The target is KTSC domain-containing protein from *Amycolatopsis azurea*, and the binder is a 66-residue minibinder.

Target sequence: GDQRSPQARCPDNRGKLTPSESSPVNRQSVTSTNIASIGYDPQTRTLEIEFHNGRVYQYSGVSEATATALLNAASHGQHFNLYVKDRYTTRRIA

Starting binder sequence: SPEEREERADMAIQDIFGKADGMFHDLLKIVRRMGASEELVRRLKREFYRIMRRILERIERARRAQ

Computed backbone of the complex, before any changes:
Amino acid sequence: GDQRSPQARCPDNRGKLTPSESSPVNRQSVTSTNIASIGYDPQTRTLEIEFHNGRVYQYSGVSEATATALLNAASHGQHFNLYVKDRYTTRRIA
Amino acid sequence: SPEEREERADMAIQDIFGKADGMFHDLLKIVRRMGASEELVRRLKREFYRIMRRILERIERARRAQ
Repeated sequence: GDQRSPQARCPDNRGKLTPSESSPVNRQSVTSTNIASIGYDPQTRTLEIEFHNGRVYQYSGVSEATATALLNAASHGQHFNLYVKDRYTTRRIA
Repeated sequence: SPEEREERADMAIQDIFGKADGMFHDLLKIVRRMGASEELVRRLKREFYRIMRRILERIERARRAQ
């Protein structure tokens, strides 16, 4: 066919546009004064915490055992203060 | 910098609320030793966390209004 034709190049590959990446770590809701949800990705060793004020932080280099202890803690906020806060490289993502 | 001050303030607030969370759990231990039913304990938890969340929301609104 003539390339001048309006035969559209079908652009549609919906070509898999890579979505905006960085799927957040999957989190589960918790009951706490300040923490809304907690998640952990063992492949990247990343603990992710959403606080009730809307801020979300990631903590790097966290072992699965540490994340599990936080998730199972009777007081998530106290446990976070004692064993996670200020102990890991921290990045705010929201 | 302004961003550093904001983050420091947030961390201080999270620290205080985490401590309050722990103190409340200590209070629940006492209340259970006094013979409180599990229904009462669950209601106290619901009330405490609701109030604390409202306080946090008001603090956050005040910070964002500056």

The structures and the binding effects described here are all computed, not measured, and any of them could be wrong.

## Step 1: K45R

K45R, on the binder's second helix, leaves predicted binding unchanged. The starting lysine has no steady contact with the target, and the arginine that replaces it only grazes T31, a residue in a target loop. Both side chains are long and positively charged, so the replacement alters little in character. That similarity, together with the faint contact, probably explains the flat result. The running best remains the starting design, with K45 in place.

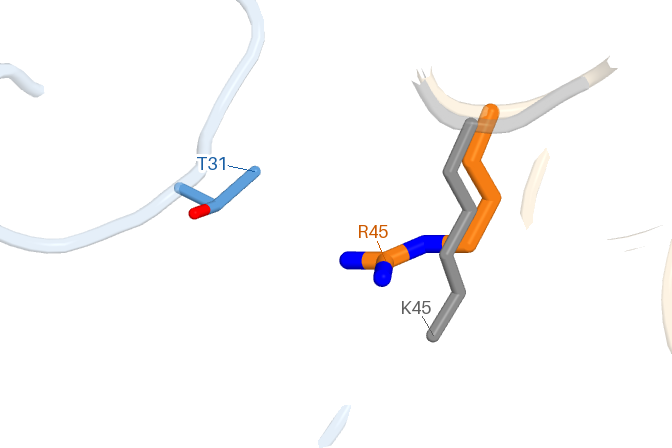
Close-up of K45R near target T31, with the old side chain in gray, the new one in orange and the target's residue in blue. Only one of the repeated predictions is pictured each time, with dashes for its possible hydrogen bonds; a bond that most other predictions lack is treated as absent in the text.

## Step 2: M11L

On the first helix, M11L makes no real difference to predicted affinity. The original methionine lightly touches K85 of the target, while the new leucine rests against the target's Y57 instead. One nonpolar side chain takes over from another of similar size, which may be why the change of neighbor brings no predicted gain. M11 stays in the running best.

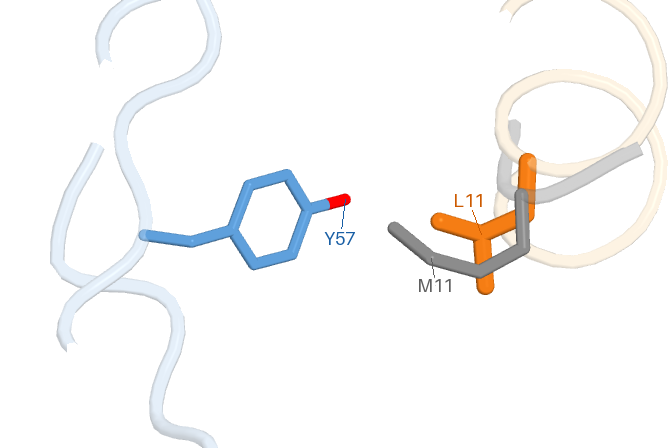
Close-up of M11L beside target Y57.

## Step 3: D15P

D15P is disfavored by the calculation, and plainly so. In the running best, the backbone of D15, on helix 1, hydrogen-bonds to N81 of the target. The proline keeps that bond and even gains contact with the target's K85, so the local contacts do not account for the drop. Farther away, binder L56 loses its contact with target H52. A likely reason is that proline fits poorly within a helix, whatever it touches. The aspartate is retained.

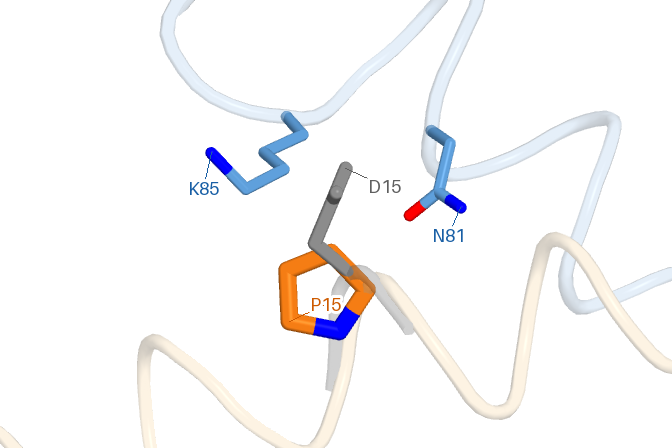
Close-up of D15P with target N81 and K85.

## Step 4: D21S

Predicted binding is unchanged by D21S. In the running best, the side chain of D21 on helix 1 hydrogen-bonds to S75 and to the backbone of T33 and G77, all on the target, and also rests against T33. Serine keeps only the hydrogen bond to S75. L56 again loses its contact with H52, this time without a predicted penalty. Serine is smaller and uncharged but still polar, and that remaining polarity may be enough to hold the prediction level. D21 is kept.

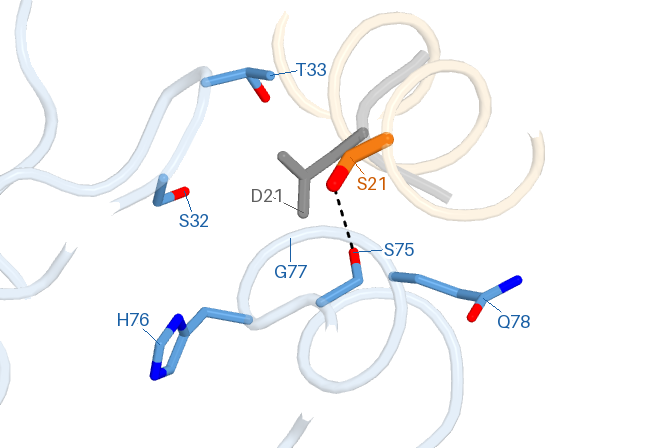
Close-up of D21S among target S32, T33, S75, H76, G77 and Q78.

## Step 5: F17M

The calculation sees no meaningful difference between the running best and F17M. Phenylalanine 17, on helix 1, lies against T33 and N34 of the target, and its backbone hydrogen-bonds to T33. Methionine reproduces all of this, although L56 once more loses H52. Both side chains are large and nonpolar, which plausibly lets one stand in for the other here. The running best keeps F17.

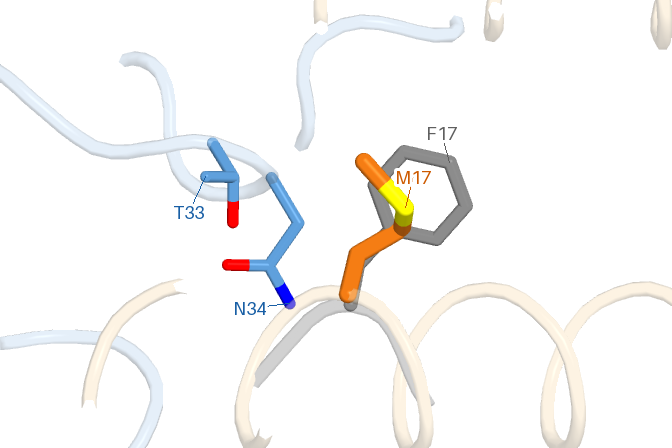
Close-up of F17M against target T33 and N34.

## Step 6: D21M

With D21M, predicted affinity decreases sharply. The aspartate hydrogen-bonds to S75 and to the backbone of T33 and G77 on the target. For the methionine version, the model cannot place the binder on the target with confidence, so there are no new contacts to interpret. Methionine has neither the charge nor the hydrogen-bonding ability of aspartate, and the likely inference is that a nonpolar side chain suits this polar pocket badly. Serine, which stays polar, was tolerated at the same position. D21 remains.

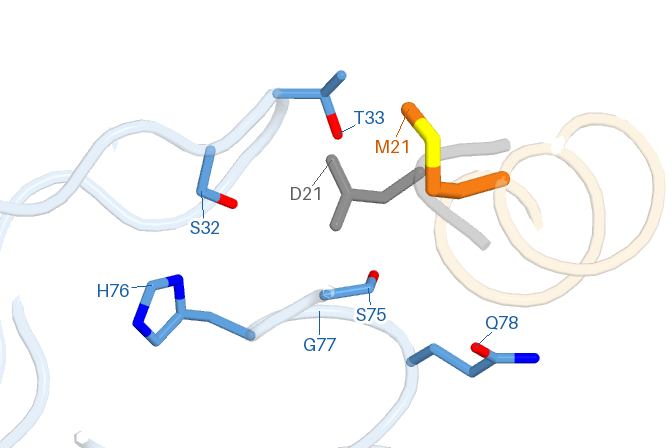
Close-up of D21M among target S32, T33, S75, H76, G77 and Q78.

## Step 7: K19M + D21Q + R53W + R63L

This combination of K19M, D21Q, R53W and R63L makes predicted binding far weaker. Before the change, K19 grazes target N81, D21 makes its hydrogen bonds to S75, T33 and G77, R53 rests against H52, and R63 sits near R55, a target residue of the same charge. Afterward the model again finds no placement it can trust, so the new side chains cannot be assessed. Since the four replacements arrive together, the loss cannot be assigned to any one of them. None is carried forward.

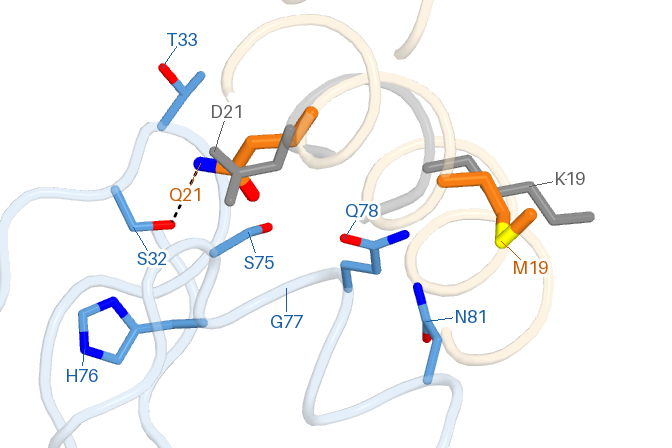
Close-up of D21Q and K19M with target S32, T33, S75, H76, G77, Q78 and N81.

## Step 8: K19M

Taken alone, K19M leaves predicted affinity where it was. Lysine 19, on helix 1, only brushes target N81, and methionine does the same. A side chain with so little contact probably has little influence, even when its charge is removed. This also suggests that K19M by itself is not what sank the previous combination. The running best still has K19.

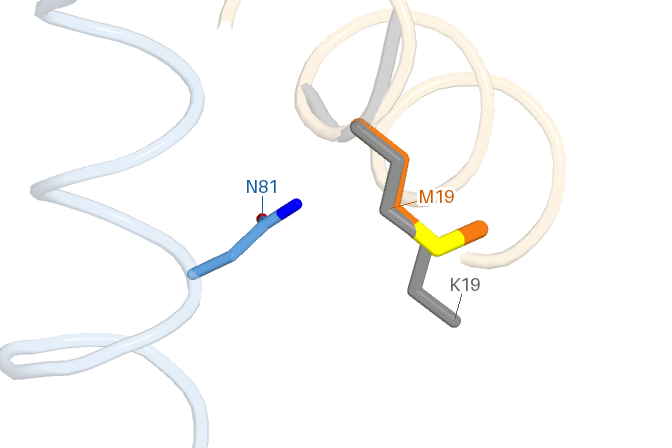
Close-up of K19M near target N81.

## Step 9: F17T

F17T is neither favored nor disfavored by the calculation. Threonine keeps the backbone hydrogen bond to target T33 and adds one to N34, but it gives up phenylalanine's packing against T33. Elsewhere, D21 gains contacts with T33 and G77, while D10 and E60 lose contacts with N53, and L56 loses H52. Threonine is smaller and more polar, so its new hydrogen bond may offset the lost nonpolar contact. F17 stays.

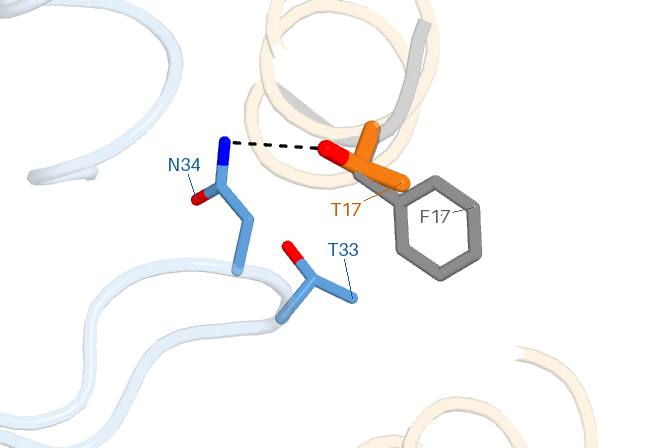
Close-up of F17T with target T33 and N34.

## Step 10: D21E

D21E is favored by the calculation, and it enters the running best. The shorter aspartate hydrogen-bonds to S75 and to the backbone of T33 and G77. Glutamate keeps the bond to the backbone of G77, forms a new one to S32, and rests against S32, T33 and S75. It has the same negative charge on a longer side chain, and that extra reach is the likely advantage. Later steps therefore start from a binder with E21.

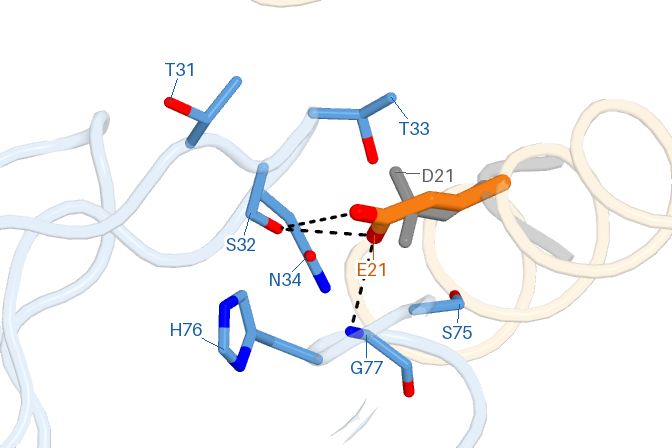
Close-up of D21E among target T31, S32, T33, N34, S75, H76 and G77.

## Step 11: R64N

Near the end of helix 2, R64N produces no clear change in predicted binding. The arginine barely reaches N53 of the target, and the shorter, uncharged asparagine has no steady contact at all. E21 picks up a hydrogen bond to T33, but the prediction does not improve with it. The simplest inference is that position 64 lies too far out to matter much. R64 is kept.

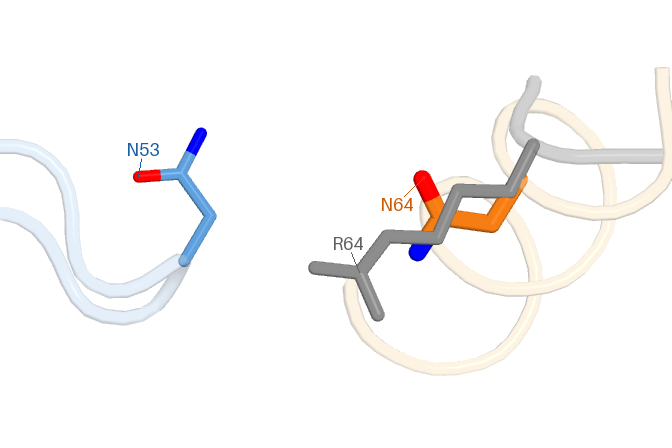
Close-up of R64N near target N53.

## Step 12: D15N

D15N leaves the prediction level. Both the aspartate and the asparagine hydrogen-bond to target N81 through backbone and side chain, and both rest against K85. The two residues are nearly the same size and both are polar, so asparagine can plausibly take over the role even without the negative charge. Unlike proline at this position, it carries no predicted cost. The running best retains D15.

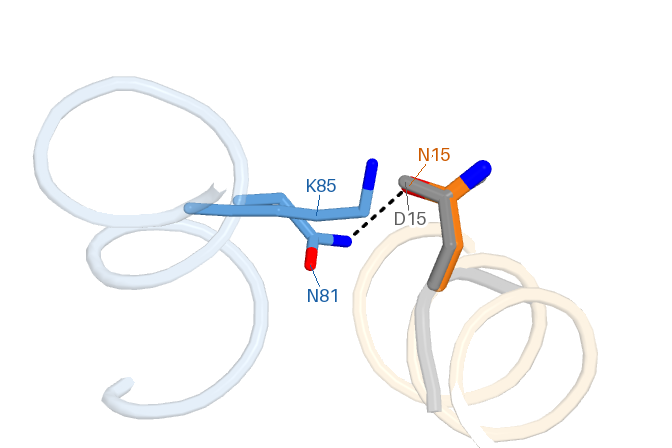
Close-up of D15N with target N81 and K85.

## Step 13: Y49I

Predicted binding is improved by Y49I, on helix 2, and the replacement is carried forward. Tyrosine 49 lies across T31, S32 and T33 of the target, whereas isoleucine touches only T31. Meanwhile E21 gains hydrogen bonds to T33 and to the backbone of H76, and M11 reaches F51. A compact, nonpolar side chain may simply suit this spot better than a bulky aromatic one, though the contacts do not settle the matter. The running best now contains E21 and I49.

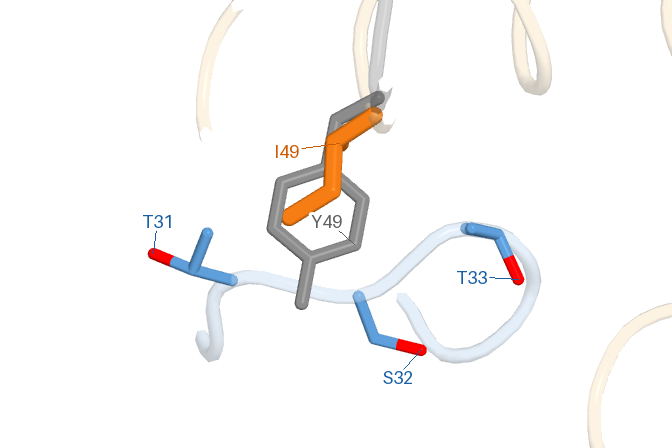
Close-up of Y49I with target T31, S32 and T33.

## Step 14: H25D

H25D, on helix 1, has no appreciable effect on predicted affinity. The histidine hydrogen-bonds to the backbone of target A74 and rests against A74 and S75, while the aspartate only skims both. Other contacts shift too: E7 gains Y57, K45 gains a hydrogen bond to the backbone of A74, and M11 loses F51. These gains and losses may balance, which would fit the level result. H25 stays for now.

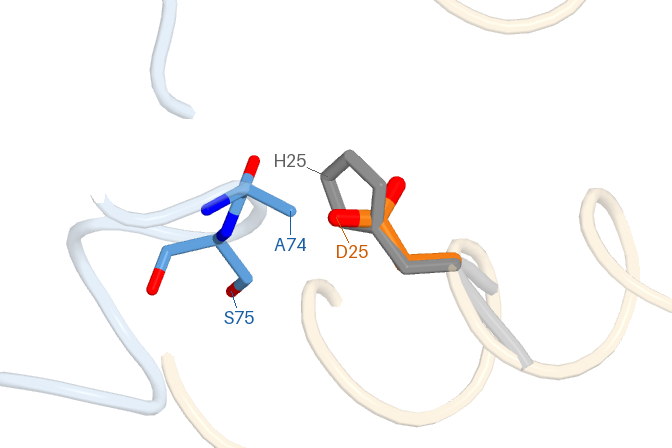
Close-up of H25D with target A74 and S75.

## Step 15: E7M

The calculation favors E7M, which joins the running best. On helix 1, glutamate 7 rests against target R92, while methionine turns to Y57. On helix 2, L56 gains contacts with H52 and N53, and E60 gains a salt bridge with R55. Giving up a negative charge near a positive arginine might look costly, yet the prediction improves. A reasonable inference is that nonpolar methionine pairs well with the aromatic tyrosine. The running best now has M7, E21 and I49.

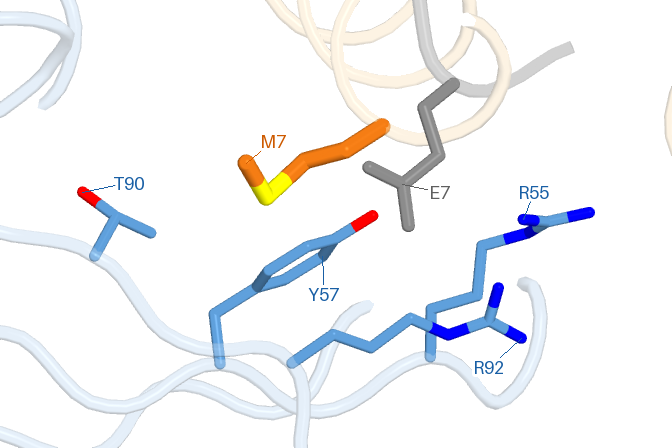
Close-up of E7M with target R55, Y57, T90 and R92.

## Step 16: E6S + D15R + H25D + K45R

Together, E6S, D15R, H25D and K45R make predicted binding stronger, and all four are carried forward. S6 exchanges a salt bridge with target R55 for hydrogen bonds to R55 and R92. R15 keeps its backbone bond to N81 but now sits near K85, which has the same charge. D25 hydrogen-bonds to S75, and R45 bonds to the backbone of T31 and A74. Q14 gains F80 and N81, while M7 and M11 lose some aromatic contacts.

H25D and K45R each made no difference alone on earlier backgrounds, and E6S and D15R have not been tried separately. The gain therefore belongs to the set, not to any one member.

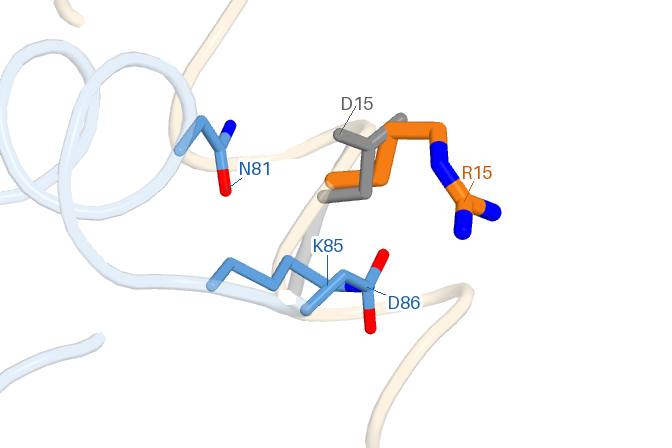
Close-up of D15R with target N81, K85 and D86.

## Step 17: F17M

Tried again on the new background, F17M is strongly disfavored by the calculation. Methionine still contacts T33 and N34 and keeps its backbone bond to T33, just as phenylalanine does. The visible losses are elsewhere: S6 no longer hydrogen-bonds to R55 or R92, and D10 drops its contact with Y57. The same replacement was neutral earlier, so its effect seems to depend on the surrounding sequence, and the local contacts do not explain why. F17 is kept.

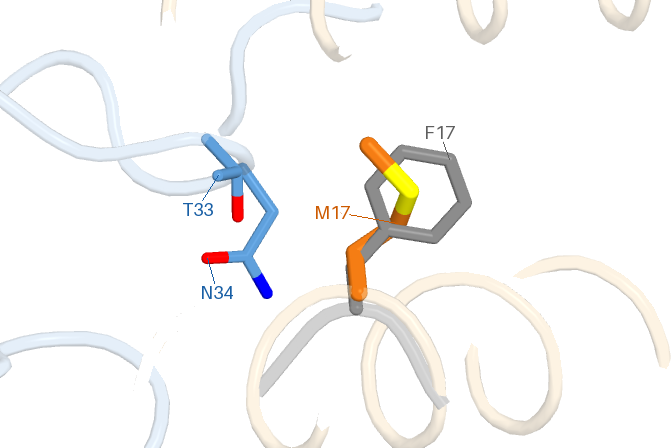
Close-up of F17M, on the later background, with target T33 and N34.

## Step 18: M11V + Q14W + I49S + R64T

For M11V, Q14W, I49S and R64T made together, predicted affinity falls steeply. V11 loses Y57 and barely touches K85 and D86. W14 keeps Q14's contacts and adds Y57. S49 holds S32 but not T31, and T64 has no steady contact. Elsewhere, M7 gains Y57 and T90, while S6, D10 and D25 each lose a hydrogen bond. More contact around the large tryptophan does not rescue the prediction, and nothing here separates the four effects. None is adopted.

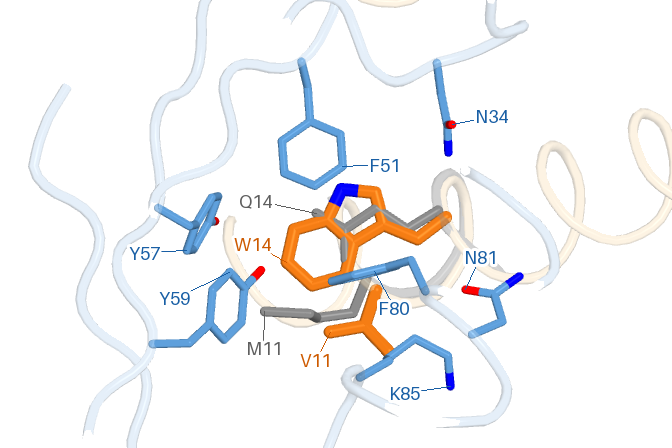
Close-up of Q14W and M11V with target N34, F51, Y57, Y59, F80, N81 and K85.

## Step 19: R53N

R53N, on helix 2, leaves predicted binding unchanged. Arginine 53 rests against T33 and H52 of the target. Asparagine keeps H52 and hydrogen-bonds to the backbone of S32 and T33. E60 gains a salt bridge with R55 but loses its hydrogen bond to N53, as does D10. The shorter polar side chain may make up in hydrogen bonding what it loses in packing. R53 remains in the running best.

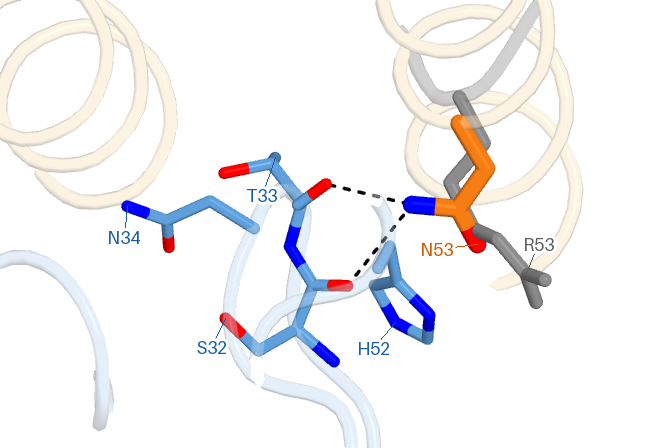
Close-up of R53N with target S32, T33, N34 and H52.

## The overall best

The overall best is the design reached at step 16. It differs from the start by E6S, E7M, D15R, D21E, H25D, K45R and Y49I, and its predicted binding is far stronger.

Final binder sequence: SPEERSMRADMAIQRIFGKAEGMFDDLLKIVRRMGASEELVRRLRREFIRIMRRILERIERARRAQ

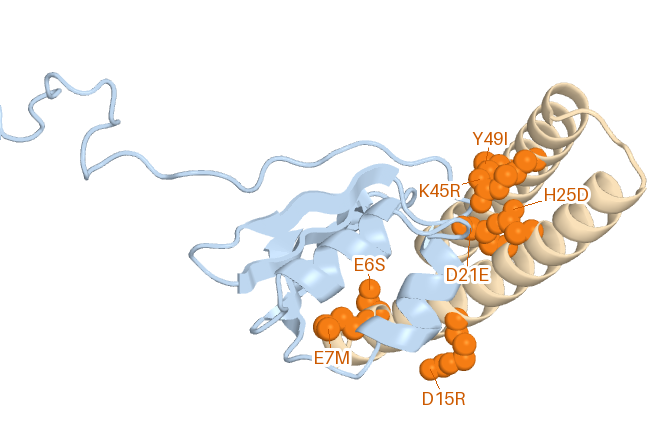
The whole final complex, with the target in pale blue, the binder in pale orange and the side chains that differ from the start as orange spheres.

## What this target wants from a binder

The predictions favor a long, negatively charged side chain at position 21, facing the target's S32, T33, S75, H76 and G77. Glutamate does better than aspartate there, serine matches aspartate, and methionine is strongly disfavored. Glutamine appeared only in a failing combination, so its own effect is unknown.

The target's R55 and R92 form a positively charged patch. In the final model, E3 and D10 make salt bridges there and S6 adds hydrogen bonds, although E3 and D10 were never varied. Nearby, the predictions favor methionine over glutamate at position 7, so not every position beside this patch needs a negative charge.

At position 49, compact, nonpolar isoleucine is favored over tyrosine against the T31 loop. Serine there was tested only within a losing set. Phenylalanine is the safer choice at position 17: methionine and threonine were neutral early on, but methionine became costly in the improved design.

Aspartate at 25 and arginine at 45 can hydrogen-bond around T31, A74 and S75. Their benefit is seen only alongside S6 and R15, since neither helped alone. Position 15 accepts asparagine, and accepts arginine within that winning set, but proline is best avoided.

Positions 19, 53 and 64 tolerate the single replacements tried, so they offer little predicted leverage. Above all, the predictions favor judging a replacement by more than the amount of contact it makes, and testing it again when its surroundings change.